The target was an ABC transporter ATPase from a Flavobacteriales bacterium.

Target sequence: MVKVENNLPDTSRVWVYQSNRRLTDHEVSVLKEQFVHFTDDWKAHGKKLNSAVEIYYHHFIVIFVDESFQEATGCSIDKSVAYIQSVQEKFGIDLLDRMNLAYKTGDKIISIKMADFQRKAQSGEFQSDMIVFNNLVTSKGEFLEKWETSAENSWHSNLF

Starting minibinder: QNSDEEIIKILKKAIEKLKAYLNGPPYHKIDPEEEEAMLMIYLELENLLEKAEAKAQKEKQKKQ

Predicted complex (target, then binder):
């Protein structure tokens, strides 16, 4: 289970973006520097959003926003998506495909299309206690409890 | 045969629209159960398209 570094409340809104490949150590280092610049400039109605961006397992960029004082707007969400698109272009990766799933095997994270996941699950290649990532979570509380979990305890169980 | 081609066209359009919705900007918090249902529908549409394309290809091969 990952350690979340920010101290934002568990009610914070969350967006999980999964890469279609493992990011290198250098790419992660570059992204972490960029996260500071993105969060420093990210506003709604001219007010700075209380936000954090973190990366996990060289695969997942996760944006957290504490909306207790200022909620994200459509315009501010457009800016976060534009930032994610700029990362896609810079590294030649896909971060926006909700049909990309991931599972853990040993100490590796493997990205896989949902159709391919289902085919392997139904052929008996996958075990129901395998570790998967529920990228559908929408709050920090859900992220802490439900994101990294076994397939049988996730919506992924429906792919078996 | 014309029926098969029309089914394929409809499936491709539905898949394209649903994919655009799911991968689009996340302006609103989609209930995780609703998003799961939409992902499962997307997967079923892809499976139906695969079957329809296989049937159409098989029919073309029989006529050669």
């Amino acid at each position: 289970m990952v350690k979340v570094e920010n101290n934002l409340p568990d009610t914070s809104r969350v967006w999980v973006y999964q890469s279609n490949r493992r990011l290198t150590d250098h790419e992660v280092s570059v992204l972490k520097e960029q996260f500071v610049h993105f969060t420093d400039d990210w506003k709604a109605h001219g007010k700075k959003l209380n936000s954090a961006v973190e990366i996990y397992y060289h695969h997942f960029i996760v944006i957290f926003v504490d909306e207790s004082f200022q909620e994200a707007t459509g315009c501010s969400i457009d800016k976060s998506v534009a930032y994610i698109q700029s990362v896609q272009e810079k590294f030649g990766i896909d971060l926006l495909d909700r049909m990309n799933l991931a599972y853990k095997t040993g100490d590796k994270i493997i990205s896989i299309k949902m159709a391919d996941f289902q085919r392997k699950a139904q052929s008996g290649e996958f075990q129901s206690d395998m570790i998967v990532f529920n990228n559908l979570v929408t709050s920090k509380g859900e992220f802490l409890e439900k994101w990294e979990t076994s397939a049988e305890n996730s919506w992924h169980s429906n792919l078996f | 045969q014309n029926s098969d081609e029309e089914i394929i066209k409809i499936l491709k359009k539905a898949i394209e629209k649903l994919k655009a919705y799911l991968n689009g900007p996340p302006y609103h918090k989609i209930d995780p159960e609703e998003e799961e249902a939409m992902l499962m529908i997307y997967l079923e549409l892809e499976n139906l398209l695969e079957k329809a394309e296989a049937k159409a290809q098989k029919e073309k091969q029989k006529k050669q």

The structures and binding effects described here may be plausible, but all were computed, not measured.

## Design 1

Pro26Val, Tyr27Asp and Lys29Gly changed the binder's second helix. Pro26 and Tyr27 had hydrogen-bonded through their backbones to target Arg13 and together covered target Trp15, Gly74, Ile77 and Asp78, while Lys29 touched target Thr138. The result was a poorer predicted binder than the start, which remained the baseline. Nearly all those contacts vanished, probably with too little gained in return.

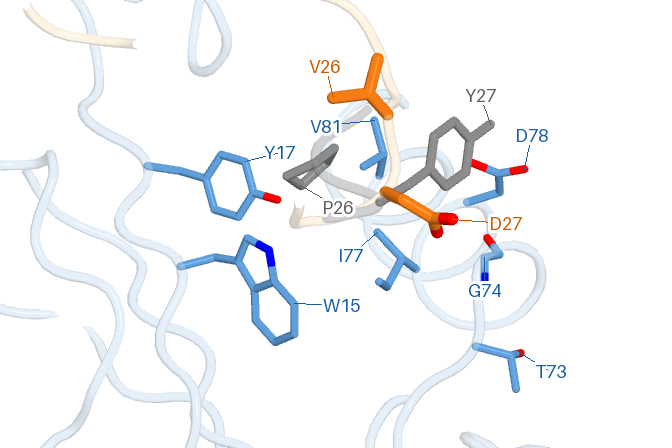
Tyr27Asp and Pro26Val near target Trp15, Ile77 and Asp78, with old side chains gray, new ones orange and target residues blue. Throughout, dashed lines are the polar contacts of just the one model drawn; the text counts only contacts that most of the models share.

## Design 2

Asn23His, Glu35Asp and Glu46Arg came next. Asn23 had hydrogen-bonded to the backbone of target Arg98, Glu35 had salt-bridged its side chain, and Glu46 had grazed target Ala115. This was a much poorer predicted binder. Asp35 kept the bridge, but His23 bonded to target Asp94 instead, and binder Pro26 lost its contacts. Giving up Asn23's bond may have contributed.

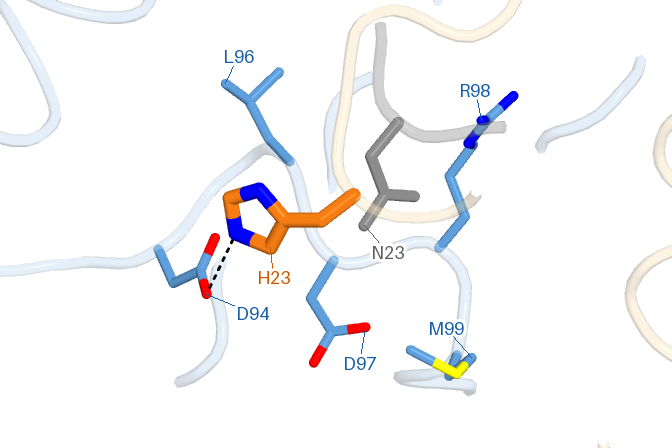
Asn23His beside target Asp94, Asp97 and Arg98.

## Design 3

Tyr27Arg and Lys29Asn were combined with Leu43Trp, replacing a third-helix leucine that lay against target Met114, Ala115 and Gln118. They made a poorer predicted binder. Trp43 kept those neighbors and hydrogen-bonded to Gln118, but positions 27 and 29 let go of target Ile77, Asp78 and Thr138, possibly outweighing that gain.

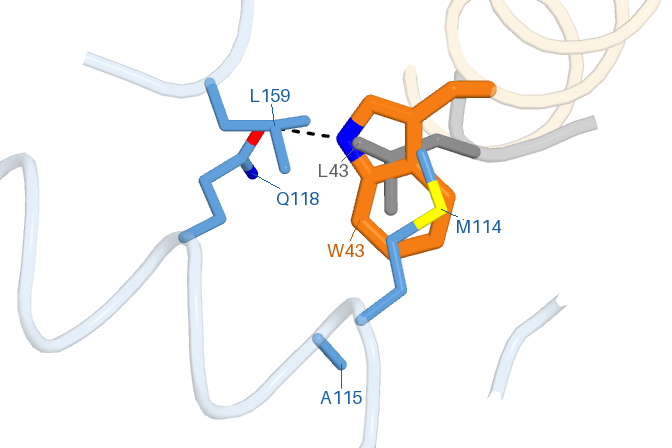
Leu43Trp with target Met114, Ala115 and Gln118.

## Design 4

Ile15Leu altered a position without stable target contact, while Pro26Ala and Tyr27Arg replaced the pair bonded to target Arg13. The design was a better predicted binder and became the baseline. Ala26 made no lasting contact, but Arg27 hydrogen-bonded to the backbone of target Leu96 and lay against target Arg98 despite their shared charge. Binder His28 gained hydrogen bonds to target Trp15 and Tyr17. This rearrangement plausibly helped, although no single substitution could be credited.

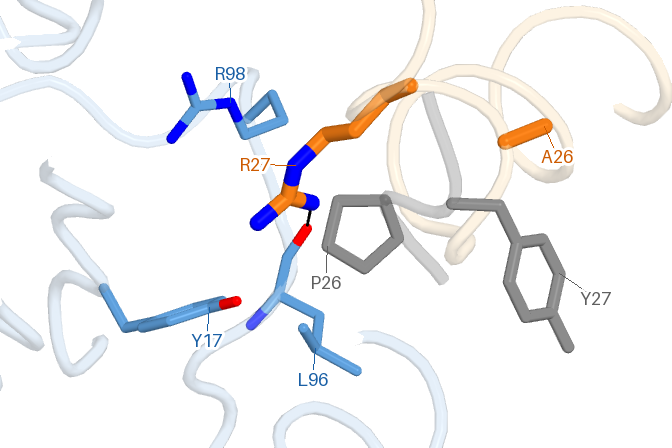
Tyr27Arg and Pro26Ala near target Tyr17, Leu96 and Arg98, with the old binder overlaid on the new pose.

## Design 5

Asn23Tyr and Arg27Met replaced two partners of target Leu96 and Arg98, and Pro32Thr replaced a contact with target Thr138. A far poorer predicted binder emerged. Tyr23 hydrogen-bonded to target Asp97, Met27 disengaged, and Thr32 bonded to target Leu136. Losing the bonds from positions 23 and 27 to the target backbone was a possible cause.

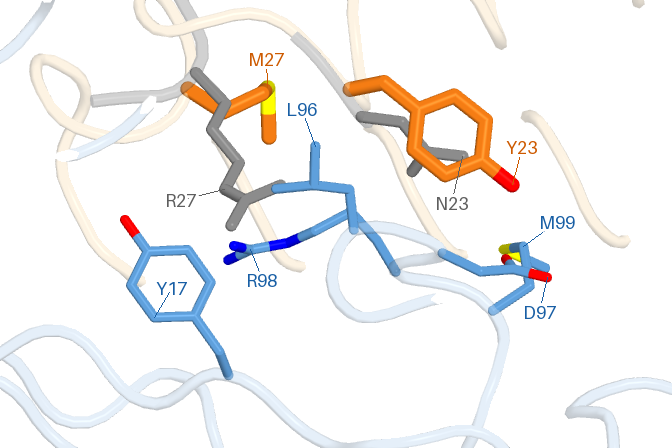
Asn23Tyr and Arg27Met around target Leu96, Asp97 and Arg98.

## Design 6

Leu22Lys and Pro25Ser changed residues that had only brushed the target, near Arg98 and Val81 respectively, and Leu43Phe enlarged the contact with target Met114. The combination was a poorer predicted binder. Lys22 formed a salt bridge with target Asp97, but the binder shifted and Asn23 lost its bond to target Arg98. The new contacts apparently did not repay that disruption.

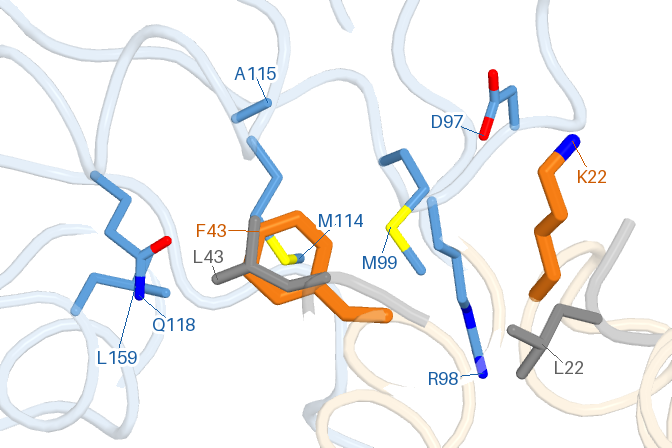
Leu43Phe and Leu22Lys with target Asp97, Met99 and Met114.

## Design 7

Lys19Glu, Asn23Gln and Leu39Thr surrounded target Arg98 and Met99. Lys19 had touched Met99, Asn23 had bonded to Arg98, and Leu39 had nestled among both and target Met114, Leu136 and Trp155. Predicted binding was much poorer. Glu19 disengaged, Gln23 missed the backbone bond, and Thr39 reached neither Leu136 nor Trp155. Small, polar threonine probably suited this largely hydrophobic patch less well.

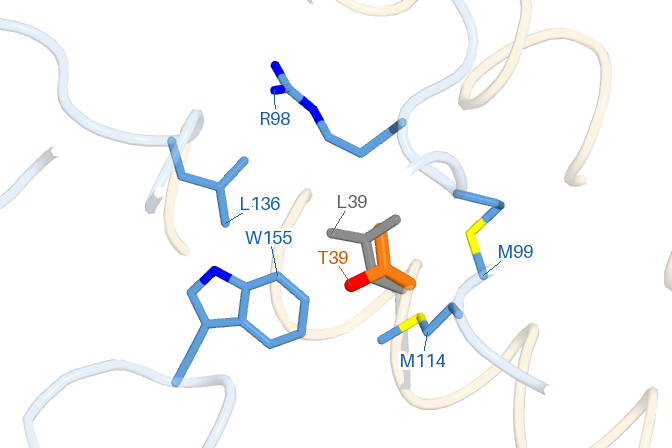
Leu39Thr among target Met99, Met114, Leu136 and Trp155.

## Design 8

His28Tyr, Leu39Ile and Met40Arg changed the partner of target Trp15 and Tyr17, the central leucine, and a methionine resting on target Trp155, Asn158 and Leu159. This far poorer predicted binder could not be placed reliably. Adding charge to a hydrophobic surface might have hurt, but there were no dependable contacts to check.

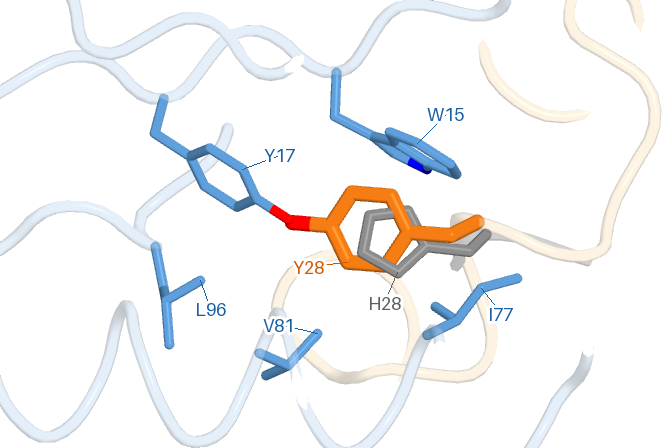
His28Tyr near target Trp15, Tyr17 and Ile77.

## Design 9

Tyr42Phe, Leu43Phe and Glu50Leu ran along the third helix, where the original residues met target Met99, Met114 and Arg119 respectively. The design was a much poorer predicted binder, with an uncertain pose. Leucine could not reproduce Glu50's salt bridge, though the cause remained unresolved.

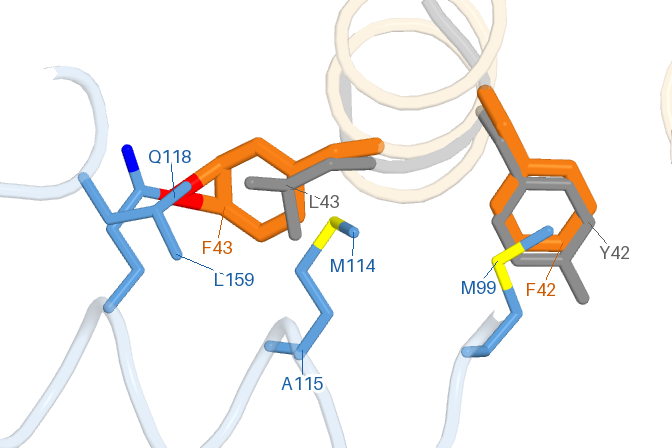
Leu43Phe and Tyr42Phe beside target Met99, Met114 and Gln118.

## Design 10

Glu35Tyr, Glu36Phe and Met40Phe introduced three rings. Glu35 had paired with target Arg98, and the other two had contacted target Trp155 and Asn158. Together they gave a far poorer predicted binder. All three rings touched the target, but the salt bridge disappeared and binder Leu39 lost target Arg98 and Met114, suggesting crowding.

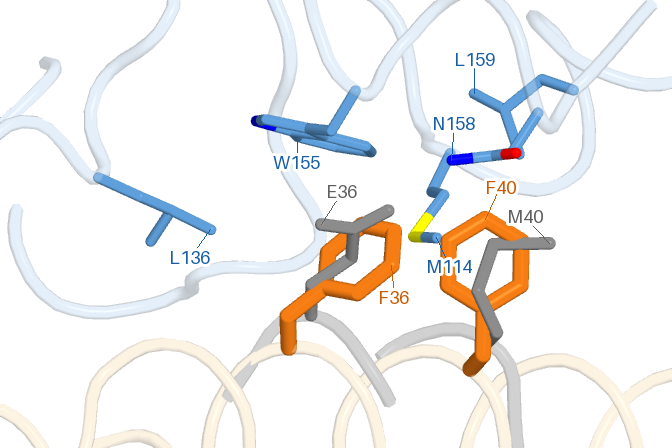
Met40Phe and Glu36Phe with target Leu136, Trp155 and Leu159.

## Design 11

Leu22His and Leu39Phe replaced a light and a close contact with target Arg98 and Met99, while Glu50Gln neutralized the partner of target Arg119. Predicted binding was far poorer than the baseline's. Phe39 retained leucine's neighbors, but Gln50 moved to target Gln118 and binder His28 left target Trp15 and Ile77. These outlying losses may explain the drop.

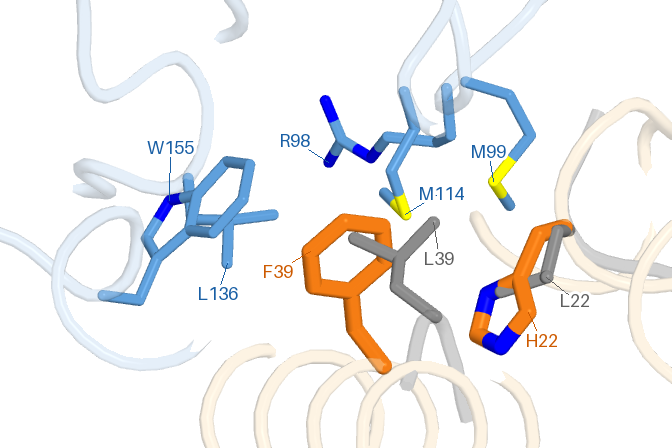
Leu39Phe and Leu22His near target Arg98, Met99 and Trp155.

## Design 12

Glu36Met, Leu43Tyr and Glu46Asp changed residues touching target Trp155, Met114 and, lightly, Ala115. They produced a much poorer predicted binder. No trustworthy pose was found, so contacts could not explain the result.

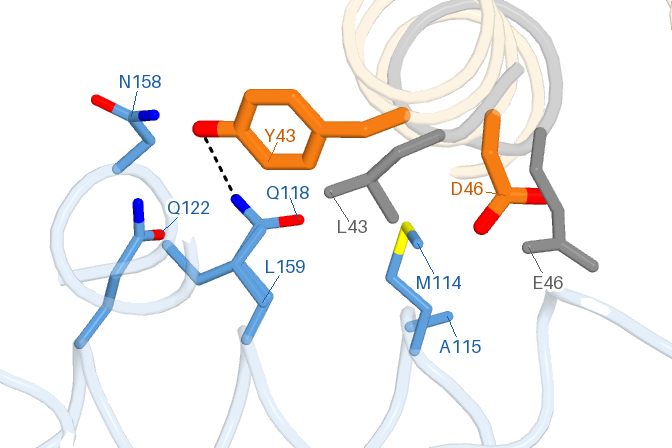
Leu43Tyr and Glu46Asp beside target Met114, Ala115 and Gln118.

## Design 13

Arg27Tyr and His28Phe replaced the hydrogen-bonding partners of target Leu96, Trp15 and Tyr17, alongside Leu43Met near target Met114. This too was a far poorer predicted binder. Met43 preserved its packing, but both new rings largely left the surface and binder Glu50 lost its salt bridge. Phenylalanine's inability to make histidine's hydrogen bonds probably mattered.

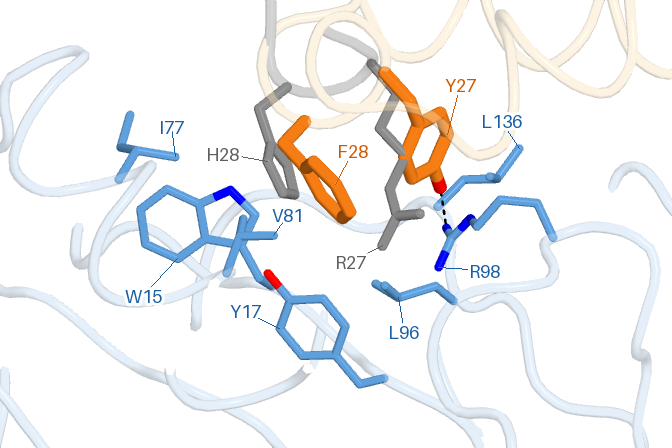
His28Phe and Arg27Tyr with target Trp15, Tyr17 and Arg98.

## Design 14

Lys19Arg, Arg27Glu and Glu46Arg altered neighbors of target Met99, Arg98 and Ala115 respectively. The outcome was a much poorer predicted binder. Although Arg19 paired with target Asp97, each new residue sat near a like charge on the target: Lys113, Asp78 and Arg119, in that order. Repulsion and the loss of binder His28's hydrogen bonds were likely contributors.

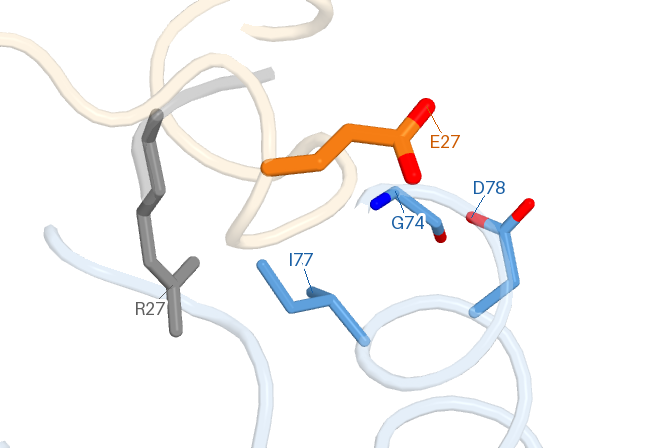
Arg27Glu near target Ile77 and Asp78, with the old binder overlaid on the new pose.

## Design 15

Lys19Phe, Glu35Arg and Leu43Gln replaced contacts with target Met99, Arg98 and Met114 respectively. The design was a far poorer predicted binder and lacked a reliable pose. Putting a positive charge where glutamate had paired with Arg98 was one plausible reason.

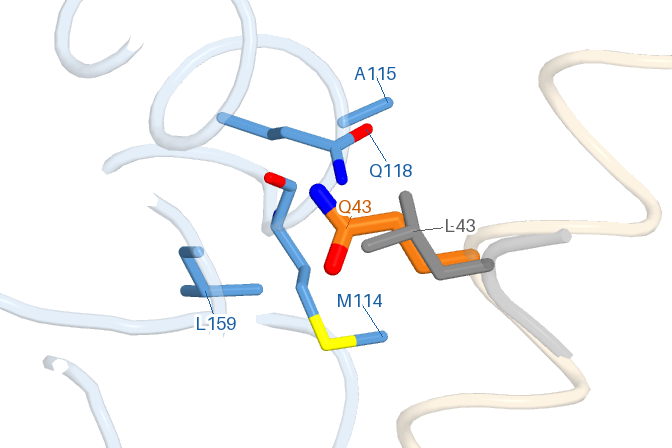
Leu43Gln beside target Met114, Ala115 and Gln118, with the variant overlaid on the earlier pose.

## Design 16

Glu6Lys changed a residue with no lasting target contact, Pro32Ala one touching target Thr138, and Glu36Leu one that rested on target Trp155 and hydrogen-bonded to target Asn158. A better predicted binder resulted, and all three substitutions entered the baseline. Leu36 lay against target Leu136 and Trp155, while Ala32 only skimmed the surface. The added hydrophobic packing may have outweighed the lost hydrogen bond and binder Leu39's separation from Trp155, though Glu36Leu was not tested alone.

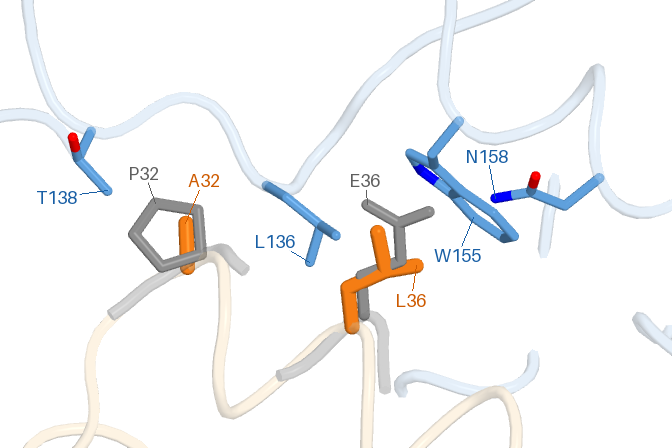
Glu36Leu and Pro32Ala with target Leu136, Thr138 and Trp155.

## Design 17

Asp4Tyr, at a position without stable contact, accompanied Arg27Lys beside target Arg98 and Leu36Lys on the target's Leu136 and Trp155 patch. This was a poorer predicted binder. Lys27 made the same contacts as arginine, but Lys36 lost Leu136, consistent with that patch preferring an uncharged partner.

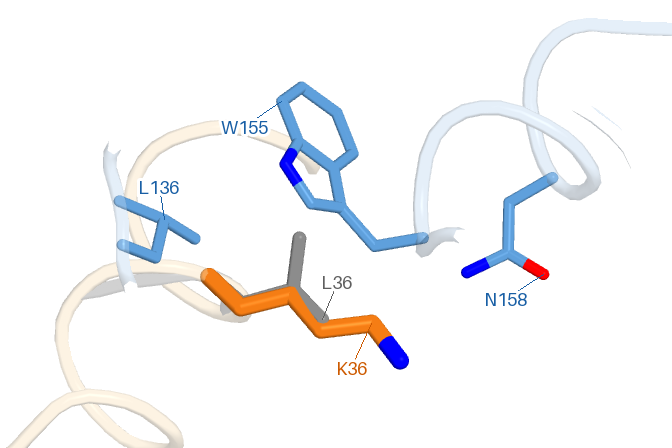
Leu36Lys near target Leu136, Trp155 and Asn158.

## What the predictions favored

Design 16 was the best overall, a far better predicted binder than the start, with a confidently modelled interface. It carried Glu6Lys, Ile15Leu, Pro26Ala, Tyr27Arg, Pro32Ala and Glu36Leu.

Final sequence: QNSDEKIIKILKKALEKLKAYLNGPARHKIDAEEELAMLMIYLELENLLEKAEAKAQKEKQKKQ

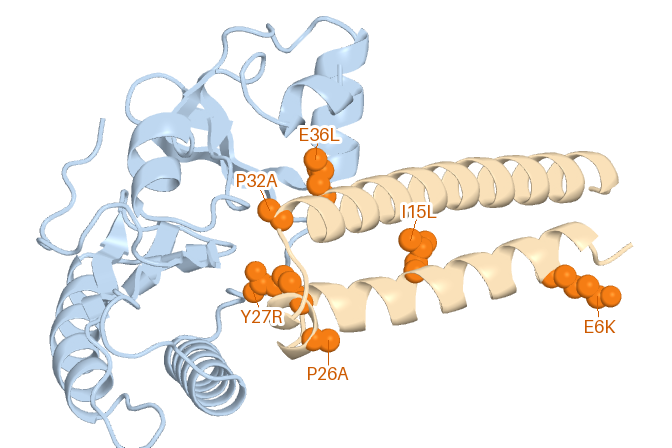
The final complex, with the target pale blue, the binder pale orange and the substituted side chains as orange spheres.

Because substitutions always came in groups, preferences at single positions were inferences. The predictions favored a hydrophobic face on the third helix, with Leu36, Leu39, Met40, Tyr42 and Leu43 covering target Met99, Met114, Ala115, Leu136, Trp155 and Leu159. Leucine seemed well matched to positions 39 and 43, since every design replacing either was a poorer predicted binder.

Around that face, they favored precisely placed polar groups: binder Asn23 on the backbone of target Arg98, His28 bonded to target Tyr17 beside Trp15, and Glu35 and Glu50 paired with target Arg98 and Arg119. Arginine at binder position 27 was tolerated despite the neighboring positive charge. The predictions disfavored designs that enlarged Asn23, exchanged His28 for other rings, added bulky aromatics or charge to the hydrophobic face, or removed the acidic partners of the target's arginines.